# Editing a minibinder against a nuclear transport factor 2 family protein

The target is a nuclear transport factor 2 family protein from Actinomycetes: MDLDKTAANKALVTDWVTKVLIGADYSILTDYVSTESYAQHNPEAADGLDGFGAAAGAWAEAGKPLVYSTAHQIIADGNFVFTRAEGTFGVPAIYNDLWRVADGKIVEHWDVVTPIPEDLPHTNGVF

The starting design, a 78-residue minibinder, is the first lead: LEEEAEKIVERFKNEKPSAIIFLILFVLRGTKDKKEAAEIIKRVIKKYGFKKSDALPSALRLLKKLSGDVDEFFDDLN

Co-folded model of the target and the binder:
Amino acid sequence: MDLDKTAANKALVTDWVTKVLIGADYSILTDYVSTESYAQHNPEAADGLDGFGAAAGAWAEAGKPLVYSTAHQIIADGNFVFTRAEGTFGVPAIYNDLWRVADGKIVEHWDVVTPIPEDLPHTNGVF
Amino acid sequence: LEEEAEKIVERFKNEKPSAIIFLILFVLRGTKDKKEAAEIIKRVIKKYGFKKSDALPSALRLLKKLSGDVDEFFDDLN
Repeated sequence: MDLDKTAANKALVTDWVTKVLIGADYSILTDYVSTESYAQHNPEAADGLDGFGAAAGAWAEAGKPLVYSTAHQIIADGNFVFTRAEGTFGVPAIYNDLWRVADGKIVEHWDVVTPIPEDLPHTNGVF
Repeated sequence: LEEEAEKIVERFKNEKPSAIIFLILFVLRGTKDKKEAAEIIKRVIKKYGFKKSDALPSALRLLKKLSGDVDEFFDDLN
């Protein structure tokens, strides 16, 4: 039962990342994100879908629109799903996102977004 | 592009601030032609009867950057 929940939550967030964040199909956004509760921990975004929209708009105005291109890792445990994705945020970027799921909807979000370095002391990439 | 933008607005039409900002972000991602983007956004905003007061401040700033005059996207109310 808890393994089924982990699998269901992973599938939900995988679809969210693939179809909405990468695919930009905002017409299905509310199939994934709760309209009742979306607690935000990004220091520049307020709670809720309105908070996310406002922050995304401000970032786009500043020349760093949110663009996800490739999901590299998706790891889930119970109600939590962690995603690492490649994209741009003004420059090439690493999107590290933690999503909490409740009752089949994403209800909470944390992130760290960092630029992809041009030089690495190894040949493994950042993903 | 415009048909997909209308689907976004239909899904959010009772949540007007979200409808407007996600419409704008979708269109701006879909085309680099500022004139095309402005015309699509304008047609959709007017089709659904959104008012300037329905838009988030960030949405209004994006529209101003796009076309220079936010009021052209909305019907004036006098």

The site has two main parts. Target residues 21–31, with nearby Val67, meet binder Ile8, Arg11, Phe12, Phe26 and Arg29. A target helix rich in glycine and alanine, around residues 49–61, meets binder Ser18, Ile21, Leu25, Leu56 and helix 4. Binder Phe22 bridges the two. All structures and binding effects here come from computation rather than measurement.

## 1. I21E/F26Y

Variant I21E/F26Y shows a predicted loss in affinity. Binder Ile21 originally rests on target Gly53 and Gly57, and binder Phe26 on target Tyr26. The variant has no reliable bound model. A charge against the glycines may be costly, but neither edit is isolated.

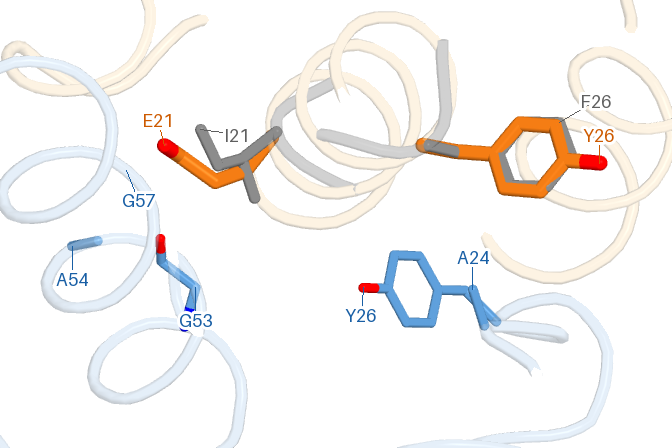
I21E/F26Y near target Tyr26, Gly53 and Gly57, with old side chains gray, new ones orange and target residues blue. Only one of the repeated predictions is pictured each time, with dashes for its possible hydrogen bonds; the text goes by what most predictions agree on, which may be fewer bonds.

## 2. G30F/L56Q

With G30F/L56Q, binding is predicted to be tighter than the current lead's. Binder Phe30 reaches target Ala24, where glycine made no lasting contact. In a binder loop, Gln56 keeps leucine's contact with target Ala54 and adds a hydrogen bond to its backbone. Either could help, and both are carried forward.

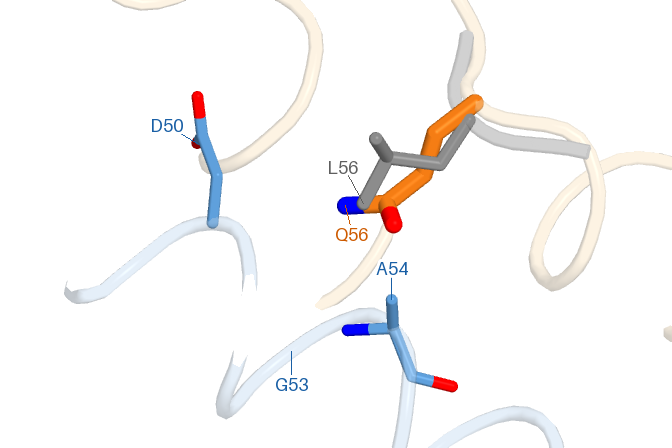
L56Q beside target Asp50, Gly53 and Ala54.

## 3. R11Q/F26V

Computationally, the binder carrying R11Q/F26V binds comparably to the current lead. Binder position 11 trades its salt bridge with target Asp31 for further backbone hydrogen bonds, to target Tyr26, Leu29 and Thr30, which may compensate. Binder Val26 still touches target Tyr26. Neither edit is kept.

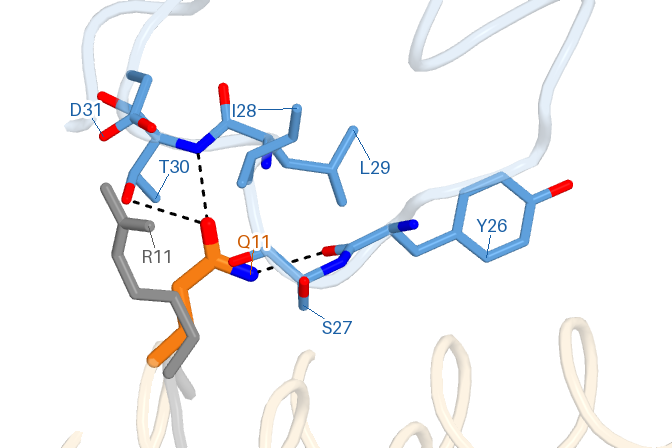
R11Q beside target residues Tyr26 through Asp31.

## 4. R11K

Swap in R11K and the design is expected to bind just like the current lead, which stays. Lysine loses the hydrogen bonds to target Ser27 and Thr30 but keeps the Asp31 salt bridge, suggesting that this helix 1 position accepts several polar arrangements.

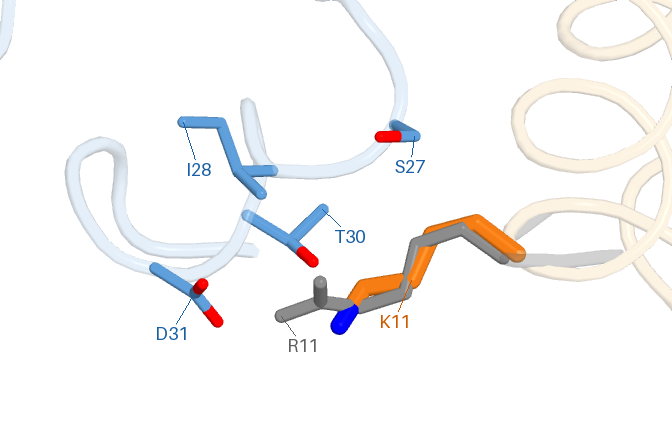
R11K near target Ser27, Thr30 and Asp31.

## 5. F30R

F30R is predicted to leave binding unchanged and is not adopted. Arginine gives up the ring's contact with target Ala24 at no apparent cost, hinting that binder Gln56 contributes more to the earlier gain.

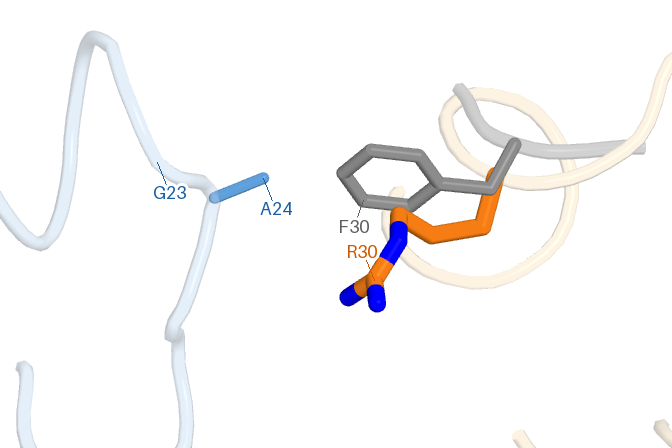
F30R near target Gly23 and Ala24.

## 6. R29Y

Modelled against the target, R29Y shows a large loss in affinity. In the current lead, Arg29 on helix 2 hydrogen-bonds to the backbone of target Ile22 and lies against Ala24 and Val67. Tyrosine yields no dependable pose; its rigid ring probably cannot reproduce that arrangement.

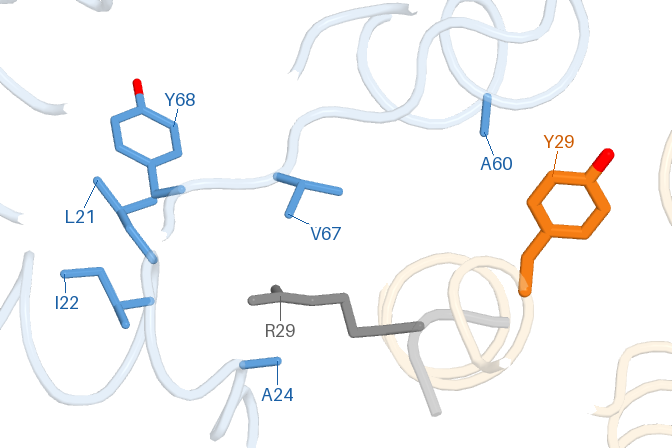
R29Y laid onto the earlier design's pose, near target Ile22, Ala24 and Val67.

## 7. R11K/F26Y

R11K/F26Y has predicted affinity on par with the current lead and is not kept. Binder Lys11 pairs with target Asp31, while the binder's new tyrosine touches target Ala24 and Tyr26. Tolerance of F26Y here points to I21E as the likelier problem in variant 1.

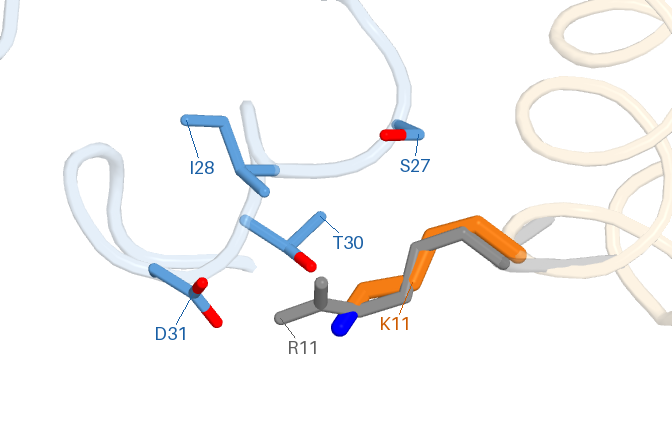
R11K beside target Ser27, Thr30 and Asp31.

## 8. F22M/F30Y

Computationally, F22M/F30Y binds far less well than the current lead, and its placement is uncertain. Binder Phe22 normally nestles among target Tyr26, Leu29, Phe52 and Gly53. Since binder position 30 tolerates arginine, losing the ring at 22 is the more plausible cause, though it is not tested alone.

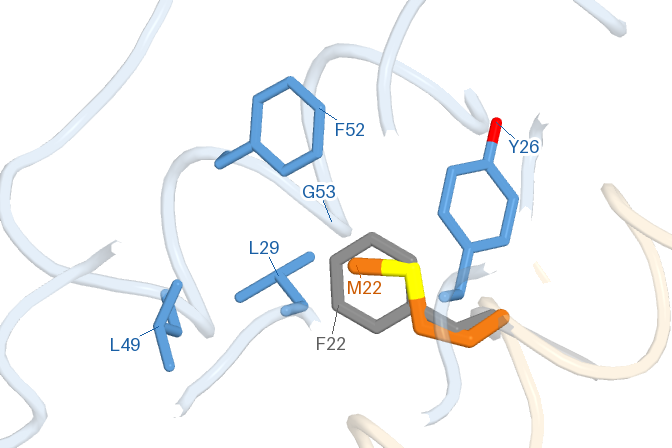
F22M among target Tyr26, Leu29, Phe52 and Gly53.

## 9. I21V/L62F

Swap in I21V/L62F and predicted binding ends up much weaker, with no trustworthy pose. In the current lead, Ile21 covers target Gly53, and Leu62 fits against target Gly57, Ala60 and Glu61. Shortening one or enlarging the other could spoil a close fit between helices.

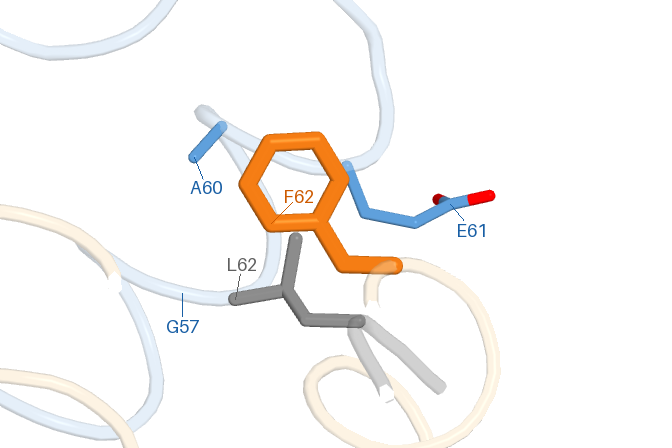
L62F beside target Gly57, Ala60 and Glu61.

## 10. R29M

R29M is predicted to weaken binding greatly, and no convincing complex emerges. Methionine is long and flexible but cannot donate a side-chain hydrogen bond to target Ile22, suggesting that arginine's charged tip matters.

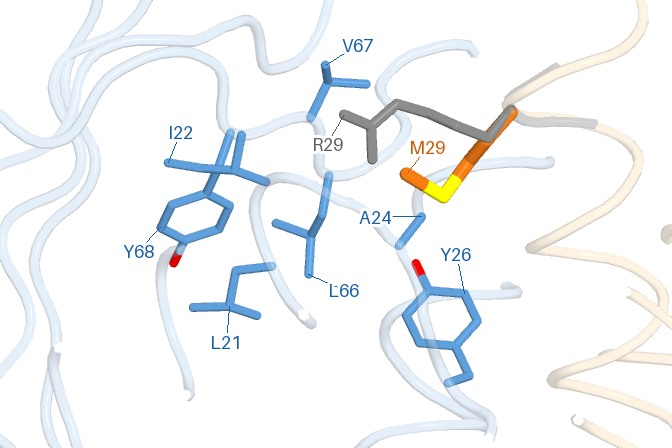
R29M overlaid on the earlier design's pose, near target Ile22, Ala24 and Val67.

## 11. E15Q/L25V

Variant E15Q/L25V shows a computed loss in affinity. Binder Glu15, in a loop, only grazes the target, and glutamine makes no lasting contact. On helix 2, Val25 keeps leucine's contact with target Ala56 and adds Tyr26 and Gly53, but binder Gln56 lets go of target Ala54. That rearrangement may cost more than it gains.

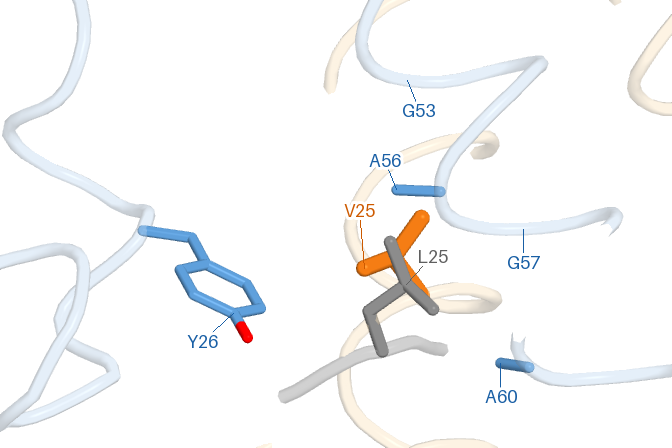
L25V near target Tyr26, Gly53 and Ala56.

## 12. R29L

With R29L, binding is predicted to be far looser than the current lead's. The variant cannot be placed reliably. Shorter and nonpolar, leucine presumably lacks both the reach and the chemistry to engage the backbone of target Ile22.

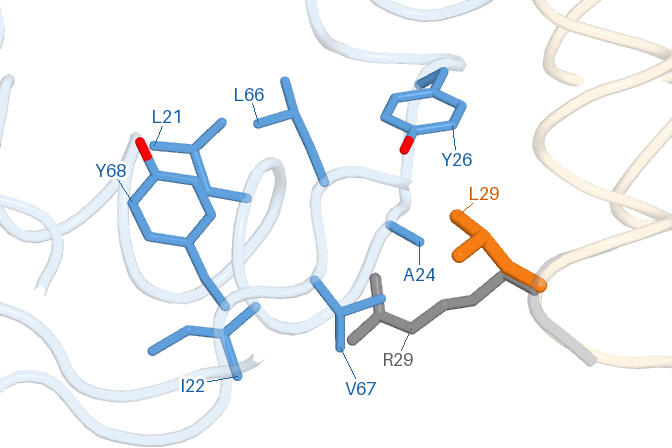
R29L laid onto the earlier design's pose, near target Ile22, Ala24 and Val67.

## 13. L62Y

Computationally, the binder carrying L62Y compares very unfavorably with the current lead. Tyrosine still touches target Ala60 and Glu61, but both it and binder Ser58 lose target Gly57. An aromatic ring seems too bulky to let helix 4 sit close, consistent with variant 9.

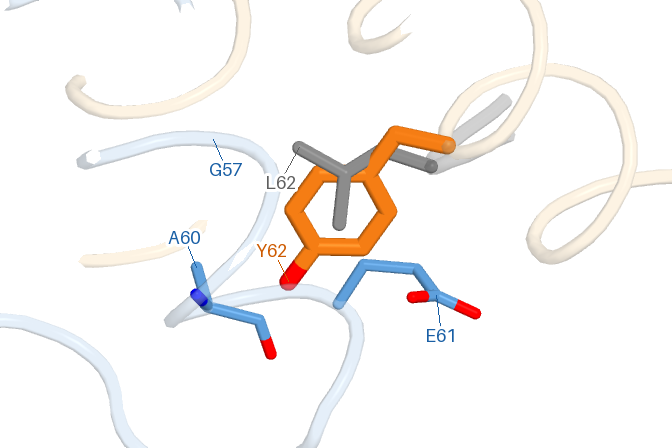
L62Y beside target Gly57, Ala60 and Glu61.

## 14. L23Y/Q56L

Swap in L23Y/Q56L and the design is modelled as a much weaker binder, without a credible pose. Binder Leu23, on helix 2, has no persistent target contact, while Q56L removes the hydrogen bond to target Ala54. That loss may matter, or tyrosine may disturb the binder's own packing.

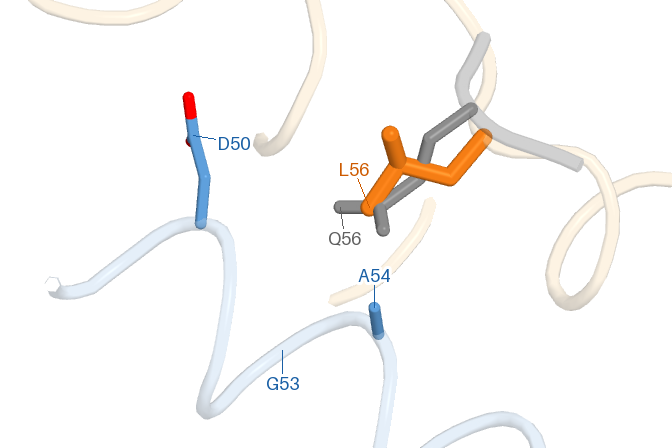
Q56L overlaid on the earlier design's pose, near target Asp50, Gly53 and Ala54.

## 15. R29Q

R29Q is predicted to weaken binding sharply, leaving the pose unresolved. Glutamine can donate hydrogen bonds, but it is neutral and shorter than arginine. Polarity alone appears insufficient to engage target Ile22.

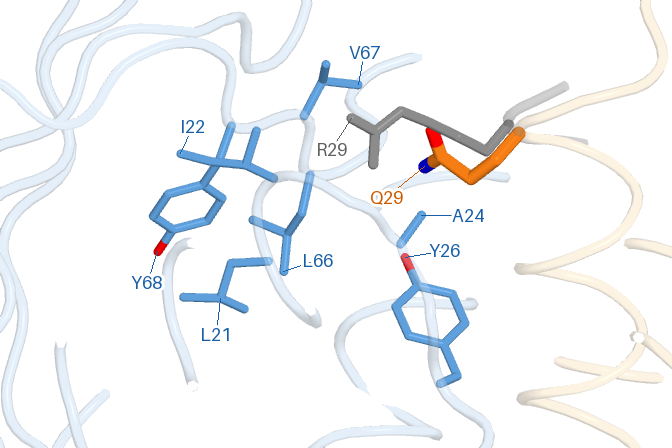
R29Q near target Ile22, Ala24 and Val67.

## 16. S18L

Modelled against the target, S18L shows a gain in affinity. Binder Ser18, on helix 2, hydrogen-bonds to target Asp50; leucine instead lies against both Leu49 and Asp50. Burying nonpolar surface plausibly outweighs that bond and some packing lost by binder Phe12 and Phe22. The edit joins the current lead.

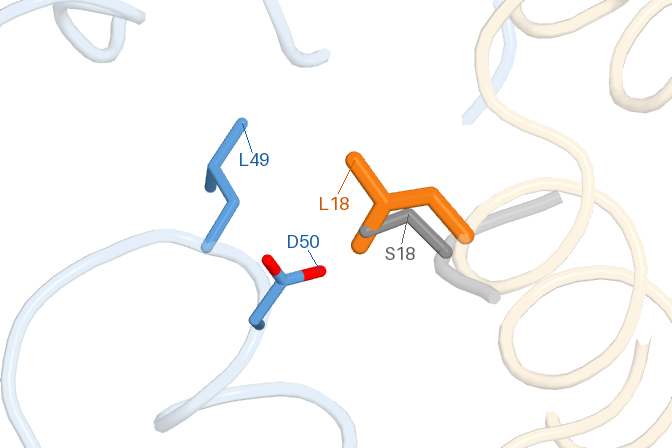
S18L beside target Leu49 and Asp50.

## 17. L25Y/Q56A

With L25Y/Q56A, expected binding is far looser than the current lead's. Binder Tyr25 gains packing and a hydrogen bond to target Tyr26. However, binder Ala56 loses target Ala54, and binder Arg29 loses its bond to target Ile22. The new contacts apparently cannot replace those backbone bonds, though neither edit is isolated.

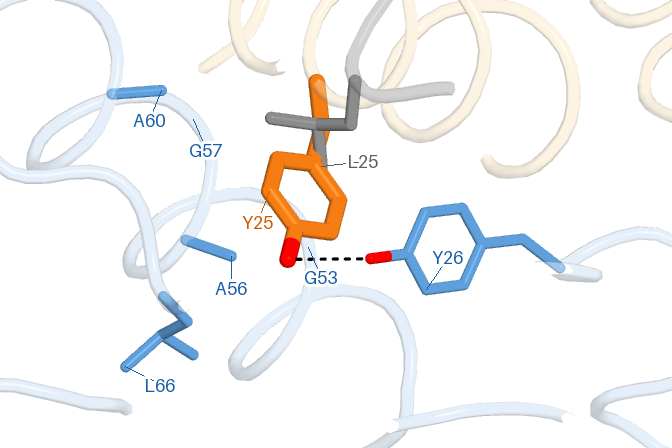
L25Y among target Tyr26, Ala56, Gly57 and Ala60.

## 18. L25K

Computationally, L25K binds less well than the current lead. Lysine leaves target Ala56 to touch Tyr26 and hydrogen-bond to the Leu66 backbone, while binder Leu18 loses target Asp50. Leucine may simply fit this nonpolar spot better; the contacts alone do not settle it.

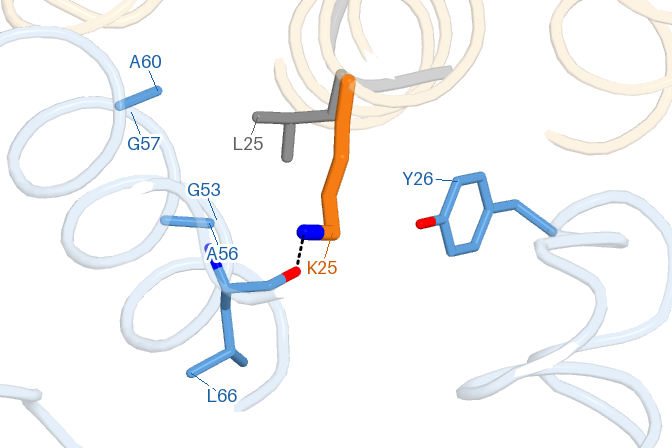
L25K near target Tyr26, Ala56 and Leu66.

## The final design

The overall best carries S18L/G30F/L56Q and is predicted to bind far better than the start, with a confidently modelled interface.

Its sequence is: LEEEAEKIVERFKNEKPLAIIFLILFVLRFTKDKKEAAEIIKRVIKKYGFKKSDAQPSALRLLKKLSGDVDEFFDDLN

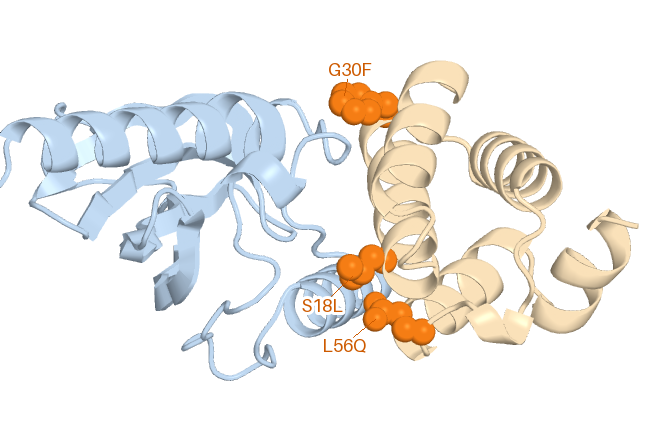
The final complex, with the target pale blue, the binder pale orange and the side chains changed by S18L/G30F/L56Q as orange spheres.

## What this target wants from a binder

The predictions favor closely fitted nonpolar side chains combined with hydrogen bonds to the target's backbone. Binder Arg29, bonded to target Ile22, is the clearest requirement: aromatic, nonpolar and neutral polar replacements all fare far worse. Leucine is favored at binder positions 18, 25 and 62, against target Leu49, Ala56 and Gly57 respectively. Paired edits suggest, less directly, keeping binder Ile21, the Phe22 ring and the Gln56 amide.

Binder positions 11, 26 and 30 tolerate some variety. The predictions argue against aromatic bulk at 62, lysine at 25 and probably negative charge at 21, and against gaining contacts at the expense of the backbone bonds to target Ile22 and Ala54.